Scientist: The target is UPF0102 protein G1C96_0045 from Bifidobacterium: MDTITSAAFTPVSPPALDLAAIALARRELTPRQLGRAGEDYAAEWLIRRGWRIIDRNWRSRYGELDLVALDANREIVFVEVKTRRSTDQGSPQAAVDGRKQSNLRRAAMEWLLADEHHVPHRGTRFDVVAILMTPSGPQVTHIPGAF

The starting design is a 92-residue minibinder: QERLEDELDYLFLELMDLLSFIDSKDLRKLIKFVYENADEHFSDRDFEEIFEEFRKLLKESDQKDPERSRRAEEVFRRILDVLKEMDAARQQ

A model of the two together, with the target as the first chain:
């Protein structure tokens, strides 16, 4: 459609990342709401880097996968998102303890084995995206291959 | 014990990477069966039958890369060996 054919006019969508940042900045969020807003921000942050988000908050008997993504190199990346406010003193902890790592690897296997998830891929890895919410906005630390 | 469990997890993930371009429902069912029953007892005969079924299904598949096929067999054999070790440890 091309009524302003001229339309090099491309509709400007609201920047999804900016909207996610606004949601994340709300001071009245409970810890659970903060975590969910952080996951939404992380998803948009990754999309801006050319990743595709395949799944979110996928549950298995071993636990929940926060984000499942396909990166620019066709690797499937299982992303654990950690979010804190700067007023909580200190940086978000990027470490994932060993029992959690084991559970996430098993949850990832269940995701990969589900009939609806046949996605050709070059590899799998586990990343952490740590978000520190500051007065000047979200500060992201992305740790590829965290475990 | 934790070393074997970690190794097993990584071996399964590697197997899925190696086979991700194959569209075989039967191969995926076999892998899923082994994965979901990893803490069960299997006899030596059972392991032999499982491995030979894996080889058969892999040979029947569209996989045209002999190196990936060879590696997939190696990885699957190691998975079964680790399962044997873990089962033996549970019997003590």
């Amino acid at each position: 459609m091309d009524t302003i054919t001229s339309a090099a006019f491309t509709p400007v969508s609201p920047p999804a990342l900016d909207l996610a940042a606004i949601a994340l900045a709300r001071r009245e969020l409970t810890p659970r709401q903060l975590g969910r807003a952080g996951e939404d921000y992380a998803a948009e942050w990754l999309i801006r880097r050319g990743w595709r988000i395949i799944d979110r908050n996928w549950r298995s008997r071993y636990g929940e996968l926060d984000l499942v993504a396909l990166d620019a190199n066709r690797e499937i990346v299982f992303v654990e998102v950690k979010t804190r406010r700067s007023t909580d003193q200190g940086s978000p902890q990027a470490a994932v303890d060993g029992r959690k790592q084991s559970n996430l690897r098993r949850a990832a296997m269940e995701w990969l084995l589900a009939d609806e998830h046949h996605v050709p891929h070059r590899g799998t890895r586990f990343d952490v995206v740590a978000i520190l919410m500051t007065p000047s906005g979200p500060q992201v630390t992305h740790i590829p291959g965290a475990f | 014990q934790e070393r074997l469990e970690d190794e097993l997890d990584y071996l399964f993930l590697e197997l899925m990477d190696l086979l991700s371009f194959i569209d075989s429902k039967d191969l995926r069912k076999l892998i899923k069966f082994v994965y979901e029953n990893a803490d069960e007892h299997f006899s030596d005969r059972d392991f032999e039958e499982i491995f030979e079924e894996f080889r058969k299904l892999l040979k029947e598949s569209d996989q045209k890369d002999p190196e990936r096929s060879r590696r997939a067999e190696e990885v699957f054999r190691r998975i079964l060996d680790v399962l044997k070790e873990m089962d033996a440890a549970r019997q003590q």

Where do they meet?

Colleague: The site includes a target helix carrying R105, R106, M109, L112 and L113, the loop through H118 and H121, and strand residues T124 and F126. The binder covers it with its first two helices and the loop between them. All structures and outcomes here are computed, not measured.

Scientist: The first step is F to D at position 12, where the binder's ring rests against target M109. What happens?

Colleague: The modelled interaction gets much weaker. D12 forms a salt bridge with target R106, but the binder shifts and loses other polar links to R105 and R106. A carboxylate is probably a poor substitute for nonpolar cover over methionine.

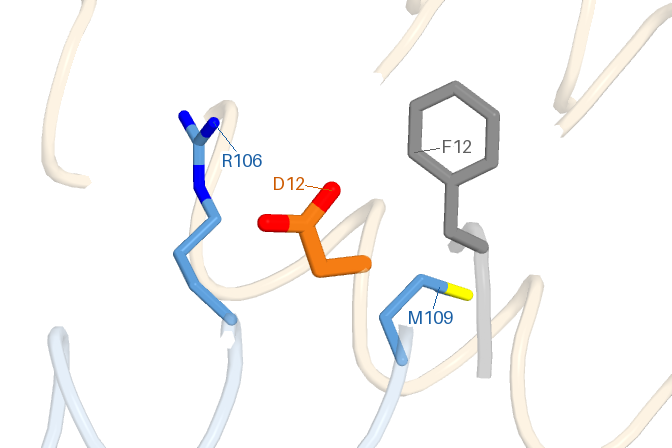
F to D at position 12 near target R106 and M109, with the old side chain gray, the new one orange and target residues blue. These views use one predicted model apiece and draw its polar contacts as dashes; the discussion ignores those that don't recur across predictions.

Scientist: What about Y to F at position 35? The tyrosine hydrogen-bonds to the target's R106 backbone and touches M109 and L113.

Colleague: The modelled interface improves, making this the current lead. F35 gives up the hydrogen bond but contacts target Y62, R106, M109 and L113. Without the hydroxyl, the ring may settle better into this largely nonpolar patch.

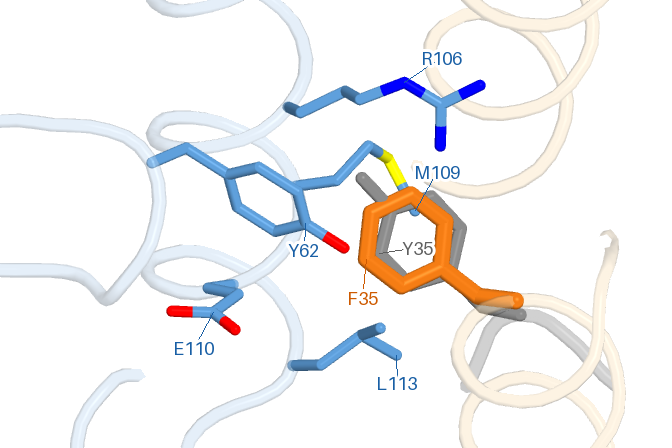
Y to F at position 35, with target Y62, R106, M109, E110 and L113.

Scientist: And K to R at position 32, whose lysine lies against target L113?

Colleague: That is predicted to be neutral, so lysine stays. Arginine keeps the contact, hydrogen-bonds to the L113 backbone and pairs with target D115. Competition from water may offset those gains.

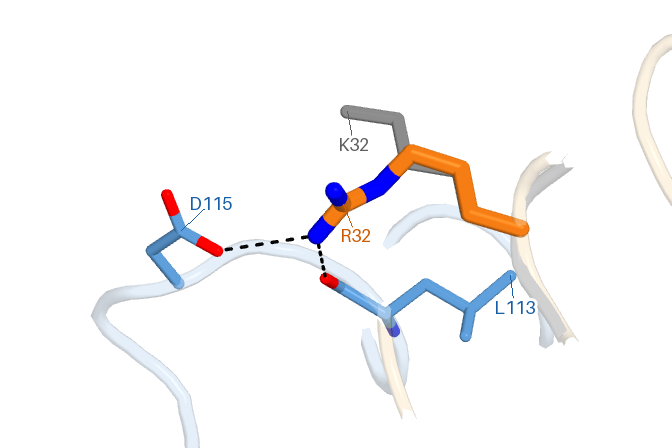
K to R at position 32, beside target L113 and D115.

Scientist: In the binder's loop, D23 touches target H118. What does D to N at position 23 do?

Colleague: The modelled interaction is essentially unchanged, and the replacement is not kept. Asparagine touches H118 too, suggesting that the charge matters little.

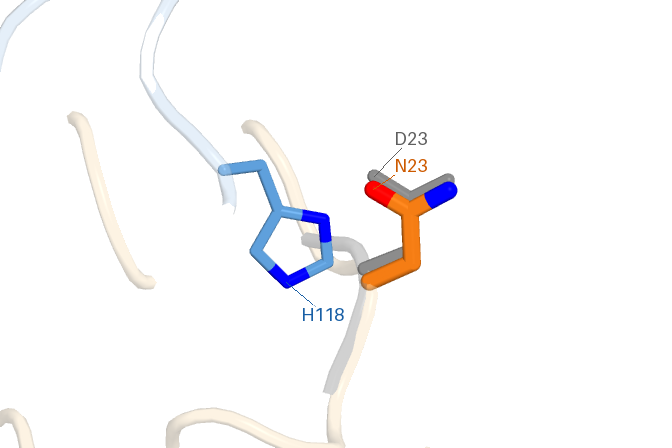
D to N at position 23, beside target H118.

Scientist: Next come F to V at position 21 and I to L at position 31. The phenylalanine meets target P120 and H121, and the isoleucine meets L113.

Colleague: Together they are predicted to destabilize the complex, so both are dropped. V21 reaches only P120, L31 just grazes L113, and two salt bridges to target R105 disappear. Looser packing is a plausible cause, though either replacement could be responsible.

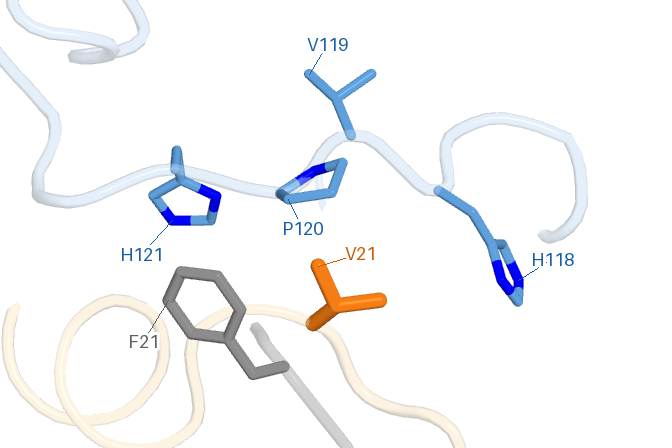
F to V at position 21, with target H118, V119, P120 and H121.

Scientist: How about D to E at position 9 with Y to D at position 10? Binder D9 pairs with target R105 and R106, while Y10 lies along R105 and hydrogen-bonds to it.

Colleague: The modelled interface deteriorates, and the current lead stands. E9 keeps the R106 bridge and hydrogen-bonds to target S102. D10 bridges to R105, but binder D6 and position 9 no longer do. The added acid seems to redistribute charge pairs while giving up the ring's contact, although the two effects cannot be separated.

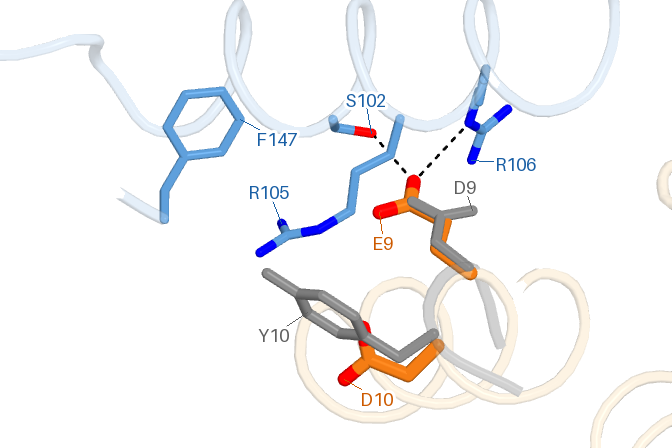
D to E at position 9 and Y to D at position 10, with target S102, R105, R106 and F147.

Scientist: Suppose the lysine against target L113 changes another way, K to V at position 32?

Colleague: This replacement is predicted to be deleterious and is discarded. Valine still touches L113, so the contacts do not explain it. Since arginine is tolerated, length or positive charge may matter, and valine also favors helices less.

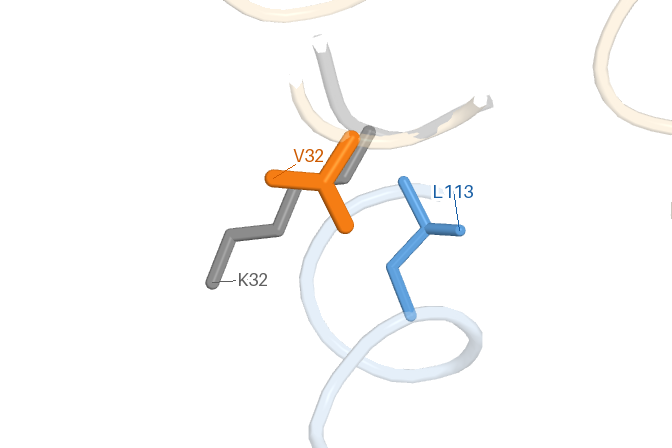
K to V at position 32, beside target L113.

Scientist: Now take D to T at position 6 and R to K at position 28. The aspartate pairs with target R105. The arginine touches target L113 and hydrogen-bonds to the backbone of L112, L113 and A114.

Colleague: The modelled interaction gets stronger, and both enter the current lead. T6 hydrogen-bonds to R105. K28 still touches L113 and bonds to the backbone of target L112, A114 and H117. Its compact ammonium group may suit the carbonyls at this helix end, but neither replacement can claim the credit alone.

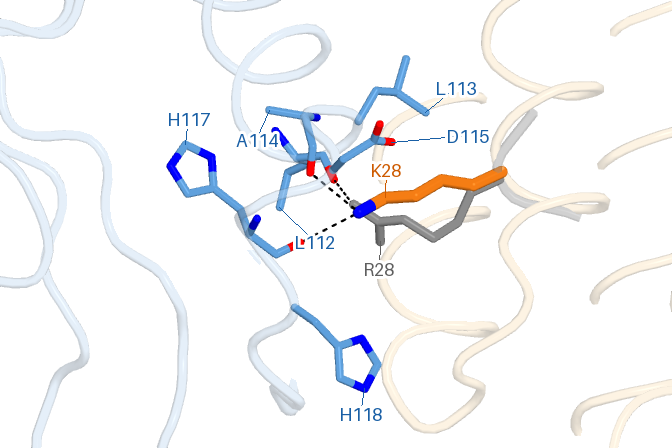
R to K at position 28, with target L112, L113, A114, D115, H117 and H118.

Scientist: What of E to A at position 7 with K to R at position 32? The glutamate has no lasting target partner, and the lysine touches L113.

Colleague: The pair is predicted to be neutral and is not adopted. A7 also stays clear of the target, while R32 again bonds to the L113 backbone and D115. Those links apparently add little.

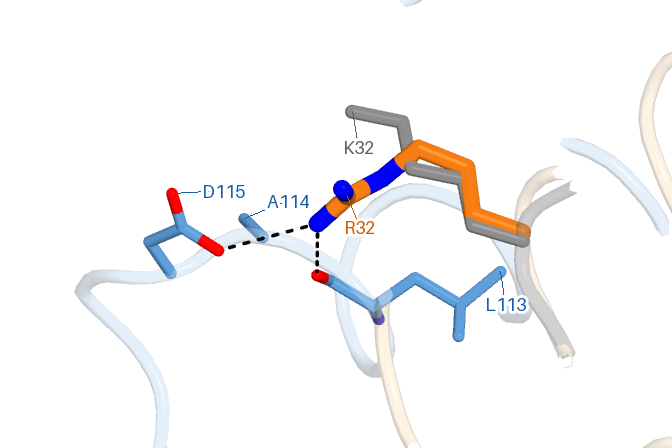
K to R at position 32, with target L113, A114 and D115.

Scientist: Binder F35 contacts target Y62, R106, M109 and L113. What follows from F to Q at position 35?

Colleague: The modelled interface deteriorates, so phenylalanine remains. Glutamine only brushes M109 and L113. Taken with the tyrosine comparison, this suggests that the patch prefers a broad ring without a polar group.

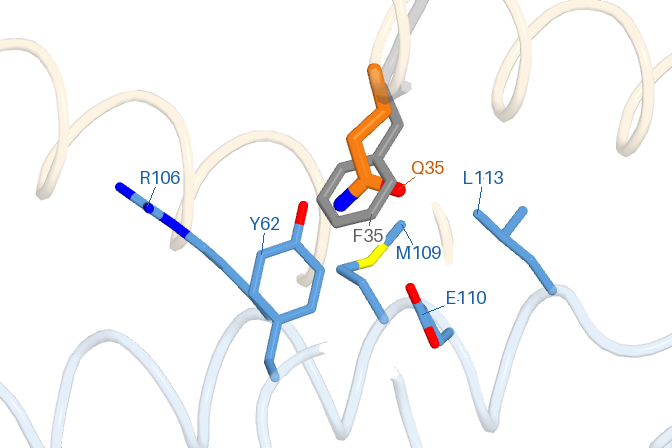
F to Q at position 35, with target Y62, R106, M109, E110 and L113.

Scientist: And A to M at position 38, a binder loop residue with no consistent target contact?

Colleague: The modelled interaction holds about level, and alanine stays. Methionine skims target R106, while binder E5 loses its salt bridge to that arginine. The longer chain seems to find little to grip.

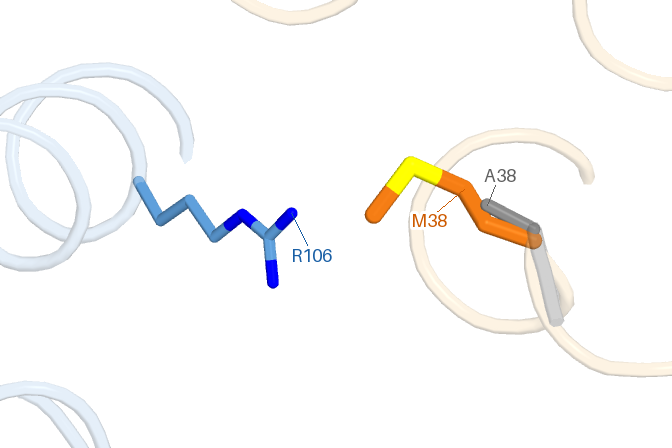
A to M at position 38, near target R106.

Scientist: Consider K to W at position 28. The lysine touches target L113 and bonds to the backbone of L112, A114 and H117.

Colleague: Tryptophan is predicted to destabilize the complex and is set aside. It leans against target H118 and loses those hydrogen bonds, while binder F35 loses target Y62. A rigid ring probably cannot serve several carbonyls as lysine or arginine can.

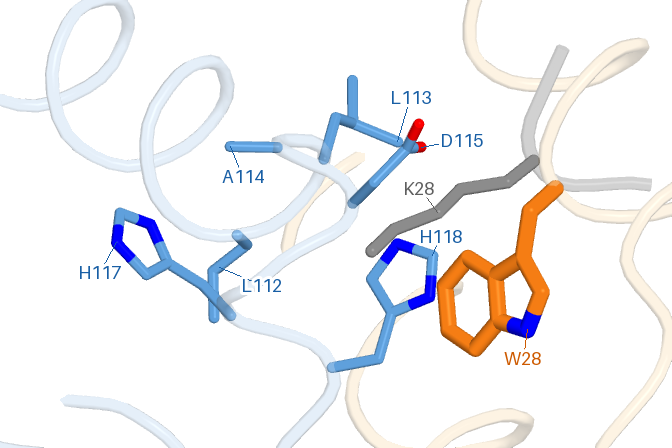
K to W at position 28, with target L112, L113, A114, D115, H117 and H118.

Scientist: What if D to N at position 23 joins K to R at position 32? Here the aspartate just grazes target H118, and the lysine touches L113.

Colleague: The combination is predicted to be neutral, leaving the current lead intact. N23 stays marginal, and R32 makes its usual links to L113 and target D115. Both positions appear to tolerate close relatives.

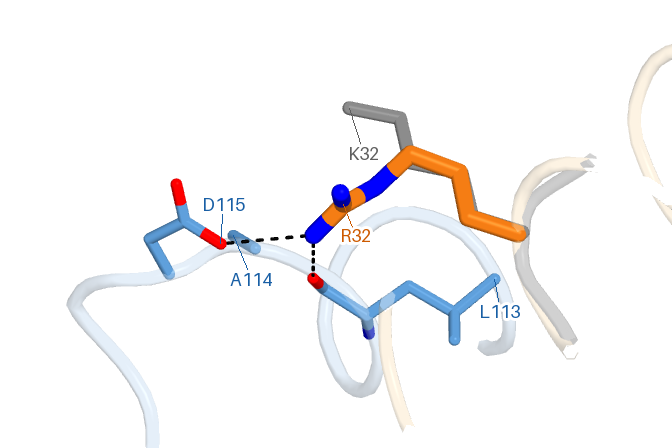
K to R at position 32, shown with target L113, A114 and D115.

Scientist: Next is D to L at position 9 with I to V at position 22. The aspartate bridges target R105 and R106, and the isoleucine lightly touches H118.

Colleague: The modelled interaction gets weaker, so neither is kept. Leucine lies against both arginines but cannot pair with their charges, while V22 remains peripheral. The lost salt bridges are the likelier cause, though that is not isolated.

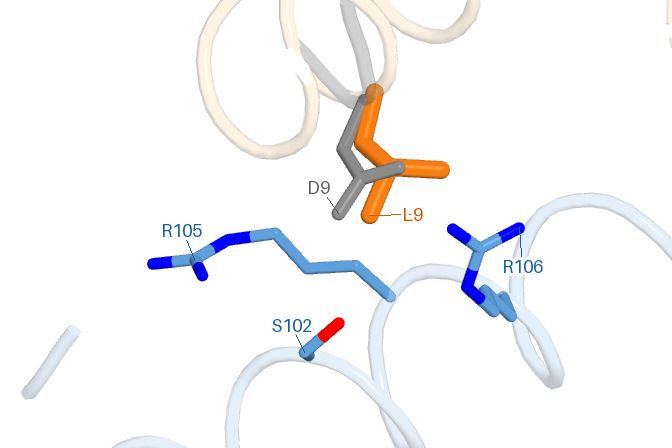
D to L at position 9, with target S102, R105 and R106.

Scientist: What about F to Y at position 12 with L to A at position 13? Both old residues touch target M109, and the leucine also reaches R105 and F126.

Colleague: They are predicted to be strongly deleterious, and both are dropped. Y12 retains M109, but A13 only brushes M109 and target T124. Binder T6 and D9 also lose their bonds to R105. I suspect a gap where the leucine sat, although the new hydroxyl may contribute.

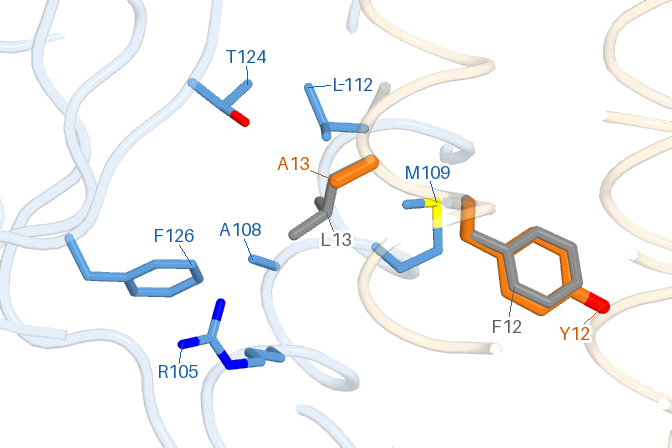
F to Y at position 12 and L to A at position 13, with target R105, A108, M109, L112, T124 and F126.

Scientist: And S to M at position 20? The serine sits against target P120 and H121 and hydrogen-bonds to the H121 backbone.

Colleague: The modelled interface deteriorates, so serine stays. Methionine loses that bond and makes only glancing contact with target V119, P120 and H121. A small hydrogen-bonding residue probably fits this loop more closely.

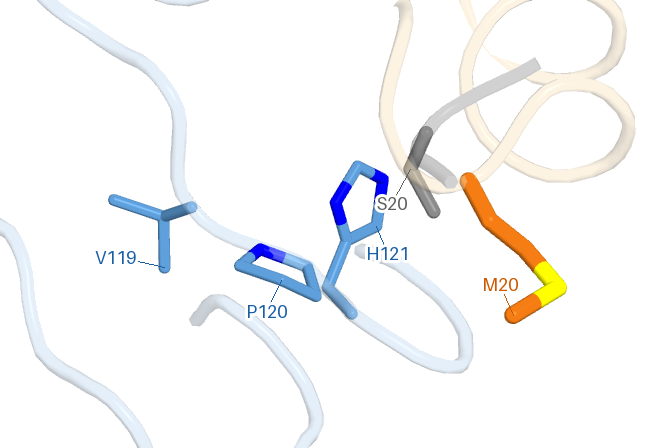
S to M at position 20, with target V119, P120 and H121.

Scientist: Which design comes out best overall?

Colleague: The one with D to T at position 6, R to K at position 28 and Y to F at position 35. Its modelled interaction is stronger than the starting design's, and its interface is predicted with confidence.

Its sequence is: QERLETELDYLFLELMDLLSFIDSKDLKKLIKFVFENADEHFSDRDFEEIFEEFRKLLKESDQKDPERSRRAEEVFRRILDVLKEMDAARQQ

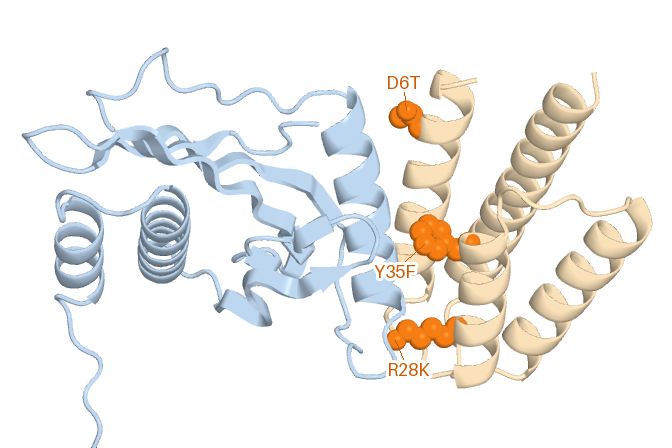
The final complex, with the target pale blue, the binder pale orange and side chains that differ from the start as orange spheres.

Scientist: So what does this target want from a binder?

Colleague: The predictions favor nonpolar cover over target M109, L112, L113 and F126, supplied by binder F12, L13, M16, I31 and F35. Around it, they favor aspartate at binder position 9 facing target R105 and R106, lysine at 28 for the backbone carbonyls, and lysine or arginine at 32. Along the target loop, they favor a small hydrogen-bonding residue at binder position 20, and the best design also retains D17 and F21 there.

They argue against charged or polar replacements for the rings at binder positions 12 and 35, bulky ones at 20 or 28, valine at 32, and probably shrinking L13. An extra salt bridge does not by itself bring a predicted gain, especially when it costs nonpolar contact.